# Minibinder mutations against glutathione-S transferase delta7

The target was glutathione-S transferase delta7 from Acrididae.

Target sequence: MTSLTLYNHPMSPPCRFVRLVASILGLDVNIVDVRELSKEMQTPEMLKKFPQHKVPALDDNGLYISESRAIAMYLVSKYGKDDSLYPKEVSKRVLVDQRLFFDQDLYSRFVKVFLAKFHGKQVEASDVEKANDGLEALNRMLDGKKWLAGDNVTLADYCVANSVTSLEFNPECGADPNKHPNVKQWLTRLESSNTKYAEHIKAFRDGVKQMLESKK

Starting binder sequence: STPEERRILDQVEGLMEFFLDGAESLDPEFSDAAERRIAEFESQYENGEITAQQFKEKVEDLWLIMMVMY

Structure prediction before any mutation:
Amino acid sequence: MTSLTLYNHPMSPPCRFVRLVASILGLDVNIVDVRELSKEMQTPEMLKKFPQHKVPALDDNGLYISESRAIAMYLVSKYGKDDSLYPKEVSKRVLVDQRLFFDQDLYSRFVKVFLAKFHGKQVEASDVEKANDGLEALNRMLDGKKWLAGDNVTLADYCVANSVTSLEFNPECGADPNKHPNVKQWLTRLESSNTKYAEHIKAFRDGVKQMLESKK
Amino acid sequence: STPEERRILDQVEGLMEFFLDGAESLDPEFSDAAERRIAEFESQYENGEITAQQFKEKVEDLWLIMMVMY
Repeated sequence: MTSLTLYNHPMSPPCRFVRLVASILGLDVNIVDVRELSKEMQTPEMLKKFPQHKVPALDDNGLYISESRAIAMYLVSKYGKDDSLYPKEVSKRVLVDQRLFFDQDLYSRFVKVFLAKFHGKQVEASDVEKANDGLEALNRMLDGKKWLAGDNVTLADYCVANSVTSLEFNPECGADPNKHPNVKQWLTRLESSNTKYAEHIKAFRDGVKQMLESKK
Repeated sequence: STPEERRILDQVEGLMEFFLDGAESLDPEFSDAAERRIAEFESQYENGEITAQQFKEKVEDLWLIMMVMY
């Protein structure tokens, strides 16, 4: 049927996004879990296929694609039954594109804060401020809007929501959607609008809680 | 130690193993940092600076942070 192989890590937020998109599209994907990223993705064979040596990485019958957002755009464009998630019309597509690039910048601001915490270093107040400014911008983008990139749900919504919800167990970077009413309403709306997304976010939350409770 | 403290320390040991395995899968810089942070918390516990429950919570917090950076 399909020859889609996704090189994946269960804990990875970008991998979760690609898996969500594949699920929404109803795609049958061969999941290959990469347990030792630096070892498994840096063999000569894998570096030839995926020079960035990161997951998620997609192999579609010899077409090798890196970057979760690019993978999502590709999957919708090639395998979607319509273009609703990633419109072909330029004036609509650019609205999705701009939010996908916004997401990359937003998430990098969160990572900078958490990287300092991970190393046990002083978190710079300006880095927290930039991360919170990103959430404020997201809140303004949603003012008077149901969805991030036009009248209908798109990849923009699923991508940005995946990034924001990936932080819900780590509130210290200012990533608290309850402080941003438009963001809070939008996340609730997204969960009630698509059962595959609702199942996806529930599985994420349950998995984190189960892992913290049942390791022994 | 008390039975309750022993139970918490058993949970911490499992969390530490799981966290260090996860950090190793990222890259060497994260693995080295993860080991350093765990050693710091373990030392704090051994020195009486934190309780077994606080030790557990510190390891959980690092694990949750690691999930964001994958």

Every structure and verdict here came from computed predictions of the interface, and no affinity was measured.

## Design 1: E29L and E60I

E29L with E60I scored about level with the starting design, which remained the incumbent. Binder position 29 had no steady target contact as either glutamate or leucine. In helix 3, Glu60 had rested against target Leu212, whereas Ile60 only grazed Leu212 and Lys215. Trading both charges for hydrophobic side chains brought no evident gain.

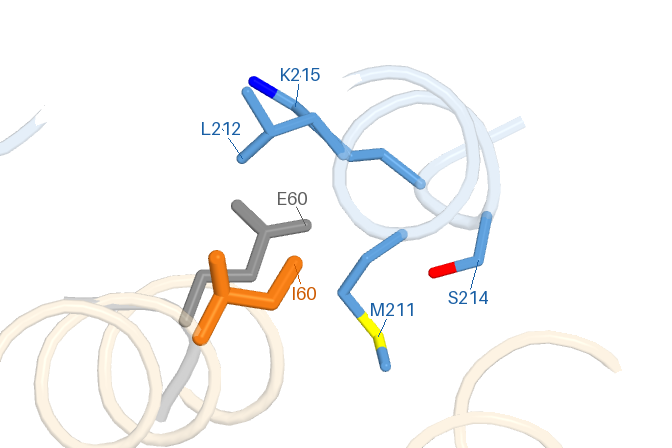
E60I near target Met211, Leu212, Ser214 and Lys215, with the old side chain gray, the new one orange and target residues blue. The close-ups each come from a single predicted structure, whose polar contacts are dashed; the text follows the consensus of the predictions, so the two can differ.

## Design 2: L62Y

L62Y scored far below the incumbent. Leu62, in binder helix 3, had packed against target Phe118, and with tyrosine there the binder could not be placed reliably. The larger ring and its hydroxyl may have fitted poorly among the binder side chains surrounding Phe118.

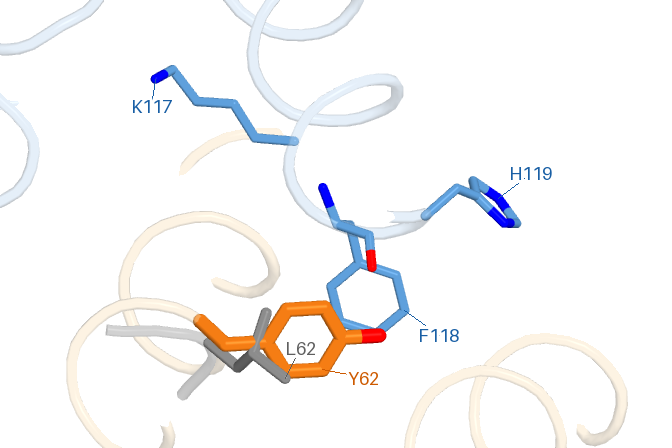
L62Y laid onto the earlier pose, with target Lys117, Phe118 and His119.

## Design 3: F19Y

F19Y underperformed badly in silico. Phe19 had reached from binder helix 1 to target Phe118, but the variant gave no dependable pose. Tyrosine adds only a hydroxyl, which suggested that this nonpolar cluster lacked either room or a hydrogen-bond partner for it.

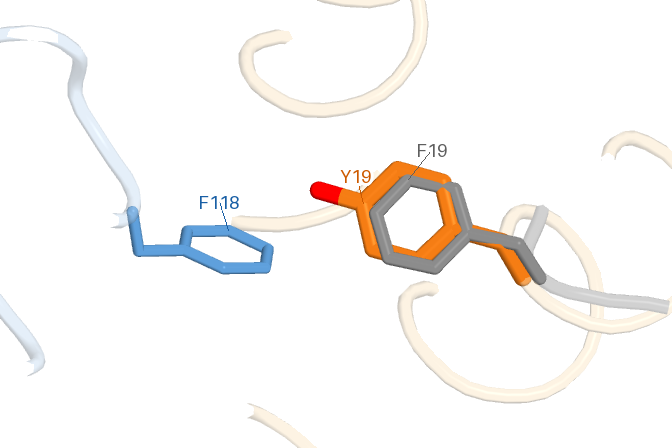
F19Y superimposed on the earlier pose, beside target Phe118.

## Design 4: G14D and L26E

Together, G14D and L26E were expected to hurt binding greatly. In binder helix 1, Gly14 had brushed target Lys215 and Lys216, and Leu26 had brushed target Leu37 and Ser38. The variant's placement was uncertain. Such light contacts did not explain the loss, and neither mutation could be blamed individually.

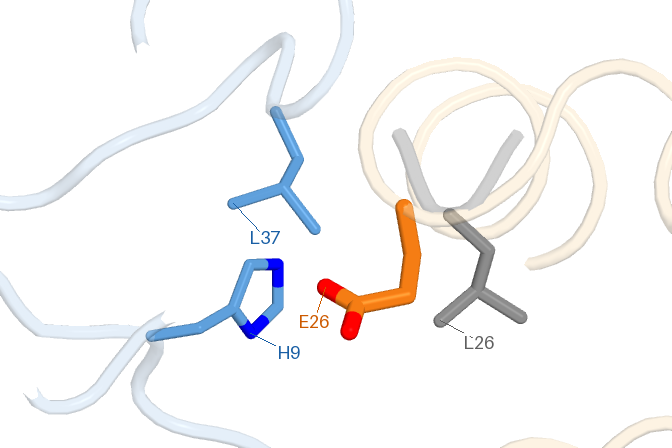
L26E laid onto the earlier pose, with target His9 and Leu37.

## Design 5: D10E

D10E made little predicted difference and was not kept. Asp10, in binder helix 1, had made glancing contact with target Lys216, while Glu10 had no consistent partner. The charge was preserved, and this peripheral contact apparently mattered little.

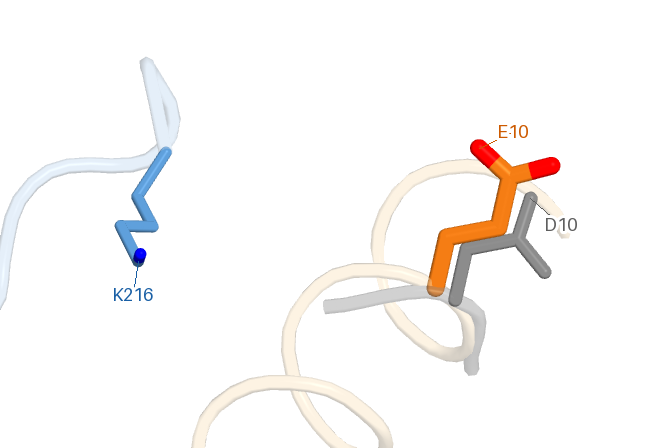
D10E beside target Lys216.

## Design 6: I65N

With I65N, the binder scored far below the incumbent. Ile65, in helix 3, had lain against target Phe114, Lys117 and Phe118, with a backbone hydrogen bond to Asn170. No convincing complex emerged with Asn65. A small polar amide was probably a poor partner for two aromatic rings and lysine's hydrocarbon stem.

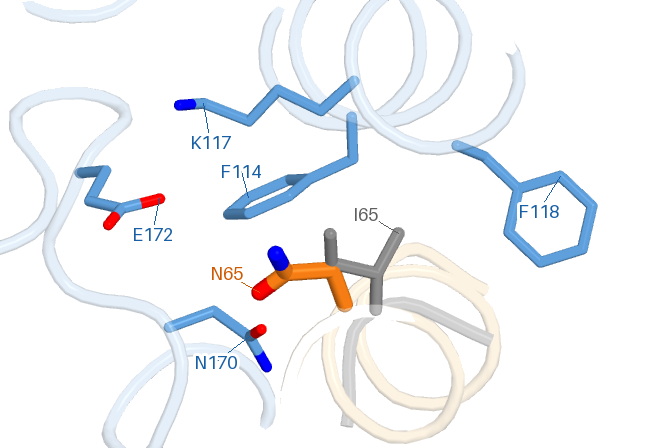
I65N overlaid on the earlier pose, with target Phe114, Lys117, Phe118 and Asn170.

## Design 7: V68W

V68W outperformed the starting design by a wide margin in silico and became the incumbent. Val68, in binder helix 3, had contacted target Phe114, Leu167 and Asn170, with a backbone hydrogen bond to Tyr107. Trp68 packed against Tyr107, Phe110, Phe114, Ser166 and Leu167 and hydrogen-bonded to Asn170.

The broad indole probably filled an aromatic pocket that valine had left partly empty. That apparently outweighed the loss of binder Leu64's backbone hydrogen bond to target Asn170 and binder Met67's contact with target Val208.

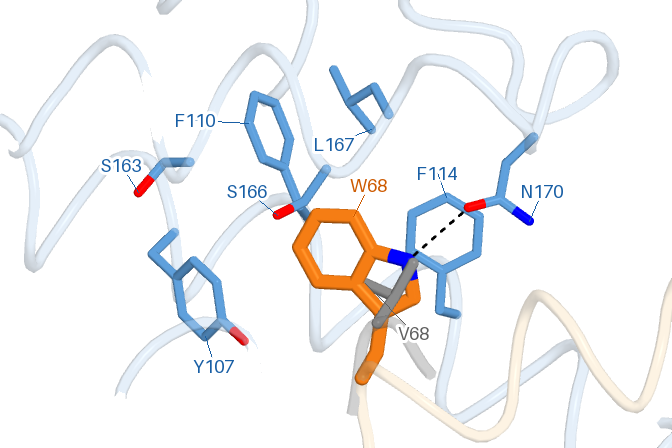
V68W among target Tyr107, Phe110, Phe114, Ser166, Leu167 and Asn170.

## Design 8: R37K

R37K was expected to hurt binding severely. From binder helix 2, Arg37 had hydrogen-bonded to the backbone of target Lys117 and Phe118 and leaned on Gly120. The lysine variant had no reliable pose despite keeping the charge, so arginine's longer reach and spread of hydrogen-bond donors were probably what counted.

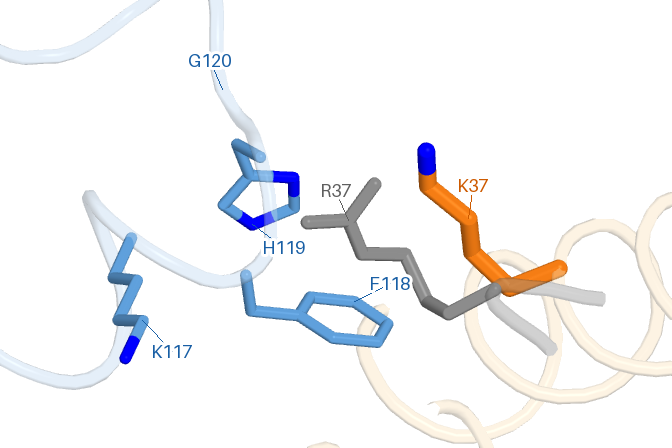
R37K with target Lys117, Phe118, His119 and Gly120.

## Design 9: F18Y and W63I

The pair F18Y and W63I scored above the incumbent, and both mutations were carried forward. In binder helix 1, Tyr18 kept Phe18's contact with target Met211. In helix 3, Trp63 had touched target Met11, Val208, Met211 and Leu212, while Ile63 retained only Met211 and Leu212. The contacts did not explain the gain, and neither mutation was tried alone.

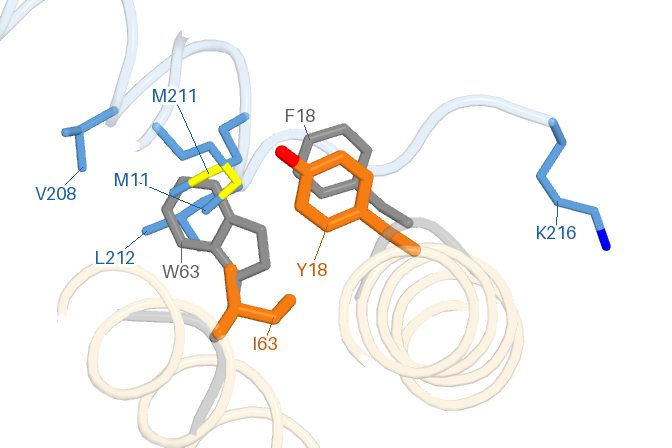
W63I and F18Y with target Met11, Val208, Met211, Leu212 and Lys216.

## Design 10: W68E

W68E scored far below the incumbent. Binder Trp68 had occupied the pocket lined by target Tyr107, Phe110, Phe114 and Leu167, and glutamate left the binding mode unresolved. Removing the ring and putting a charge in this largely nonpolar space were both likely costs.

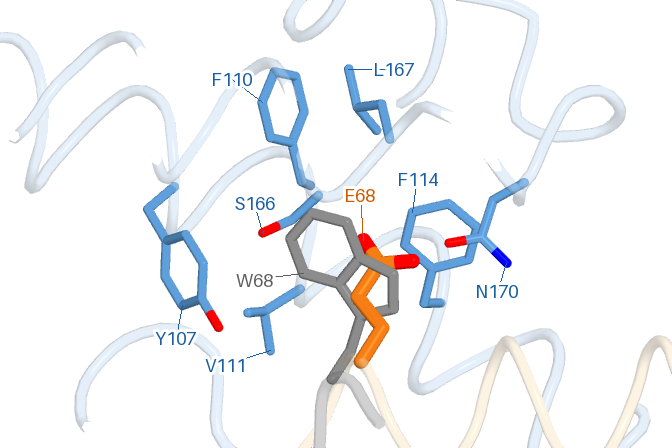
W68E laid onto the earlier pose, with target Tyr107, Phe110, Phe114, Leu167 and Asn170.

## Design 11: I65W

In silico, I65W underperformed heavily. Binder Ile65 had fitted against target Phe114, Lys117 and Phe118, but the tryptophan variant could not be positioned with confidence. Taken with I65N, this suggested that the site needed both nonpolar character and moderate size.

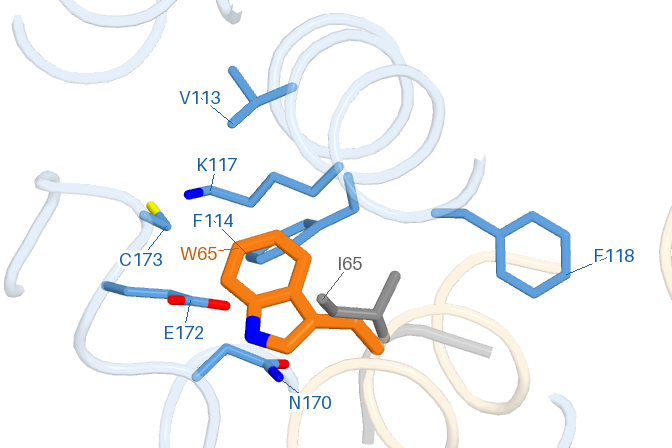
I65W superimposed on the earlier pose, with target Phe114, Lys117, Phe118 and Asn170.

## Design 12: D27G

D27G was expected to help binding, and this design became the incumbent. Asp27 and Gly27, in a binder loop, each only skimmed target Ser38. Elsewhere, binder Gln11 gained a contact with target Lys216. Glycine may have eased the turn between helices or removed an unfavorable charge, but the local contacts did not reveal the reason.

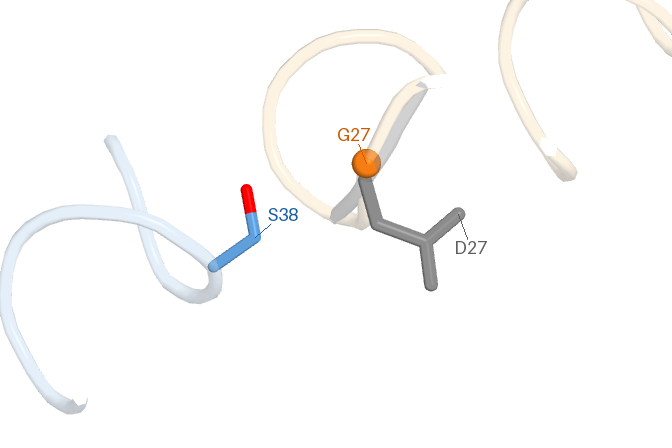
D27G beside target Ser38.

## Design 13: L15K and Y18L

Combining L15K and Y18L gave a design that scored far below the incumbent. In binder helix 1, Leu15 had packed against target Leu212 and Lys215, and Tyr18 against Met211 and Lys215. Lys15 and Leu18 instead grazed target Glu36 and Ser38, respectively, and binder Met67 lost its contact with target Pro13.

The changed partners pointed to a shifted pose. Repulsion from target Lys215 or loss of the aromatic ring could have contributed, but the two mutations were not separated.

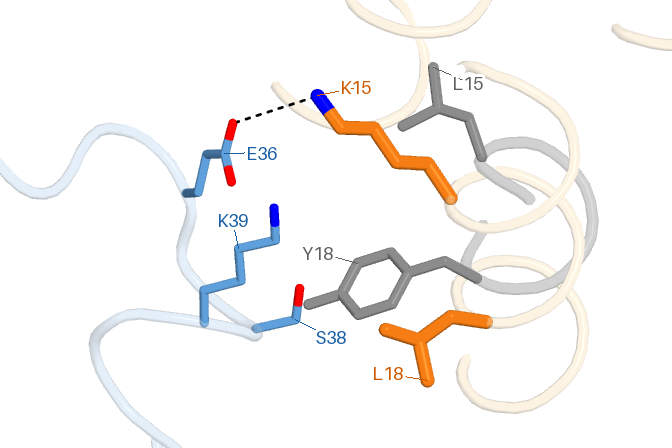
Y18L and L15K, with the old binder laid onto the new pose near target Glu36, Ser38 and Lys39.

## Design 14: Y70K

Y70K underperformed sharply in silico. At the binder's C-terminus, Tyr70 had nestled against target His9, Met11 and Ser12, with a backbone hydrogen bond to Ser12. Lys70 retained only His9, and binder Met67 again lost target Pro13. A flexible, charged chain probably could not replace the flat ring as an anchor for this end.

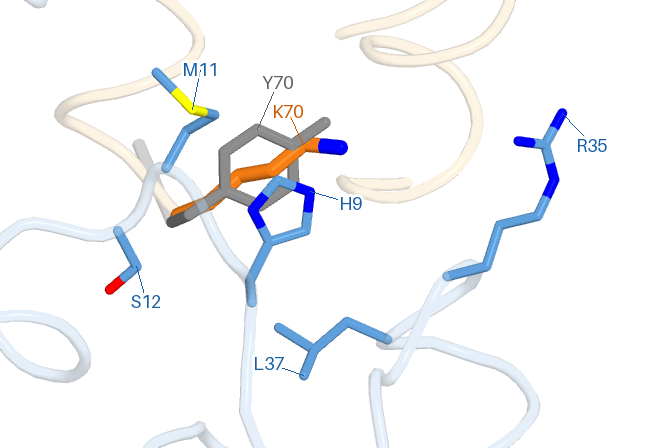
Y70K with target His9, Met11, Ser12, Arg35 and Leu37.

## Design 15: S25N and I65Q

S25N with I65Q was expected to hurt binding greatly. Ser25, in binder helix 1, had touched target Glu36 and made backbone hydrogen bonds with target Leu37 and Ser38. Binder Ile65 had contacted target Phe114, Lys117, Phe118 and Pro171. No trustworthy pose remained. The other substitutions at position 65 made polar Gln65 a plausible cause, though Asn25 may also have contributed.

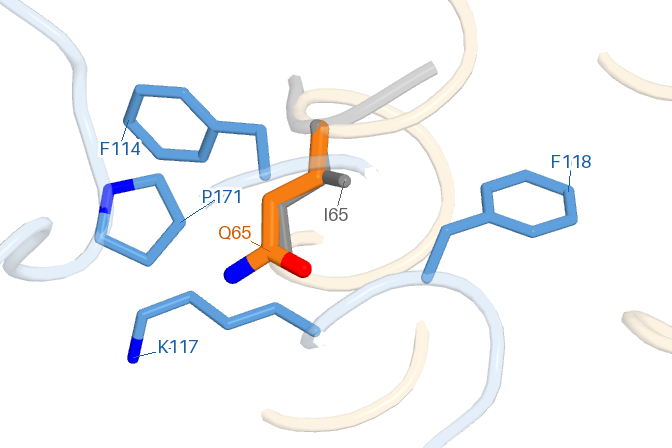
I65Q overlaid on the earlier pose, with target Phe114, Lys117, Phe118 and Pro171.

## The resulting binder: F18Y, D27G, W63I and V68W

Design 12 was the best overall. It scored far above the start, and its interface was predicted with confidence.

Final binder sequence: STPEERRILDQVEGLMEYFLDGAESLGPEFSDAAERRIAEFESQYENGEITAQQFKEKVEDLILIMMWMY

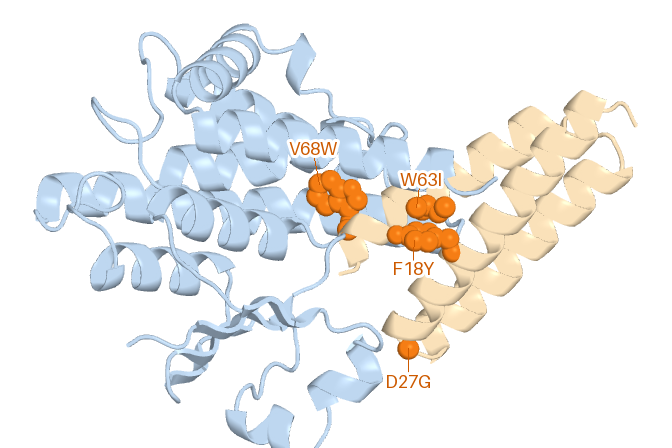
The whole final complex, with the target pale blue, the binder pale orange and side chains that differ from the start as orange spheres.

## What the predictions favored

The predictions favored a largely hydrophobic helix 3, with tryptophan at binder position 68 against target Tyr107, Phe110, Phe114 and Leu167. Valine and glutamate both scored far lower there. Position 65 appeared to need a medium-sized nonpolar side chain such as isoleucine, and position 70 did much better with tyrosine than lysine.

Around target Phe118, the preferred binder supplied nonpolar Phe19, Phe30, Ala33, Leu62, Ile65 and Met66, while its Arg37 hydrogen-bonded to the target backbone. Binder Leu15, Tyr18, Ile63 and Leu64 covered the target patch formed by Met211, Leu212 and Lys215, although the mutations there were only assessed in pairs. Binder Ser25 paired backbones with target Leu37 and Ser38, and glycine was favored over aspartate at nearby position 27.

The predictions argued against tyrosine at binder positions 19 or 62, lysine at 37 or 70, negative charge at 68, and polar or very bulky residues at 65. They also disfavored G14D with L26E, and L15K with Y18L. Added bulk was expected to help at position 68, where a pocket seemed to have room, and to hurt at the positions tried around target Phe118.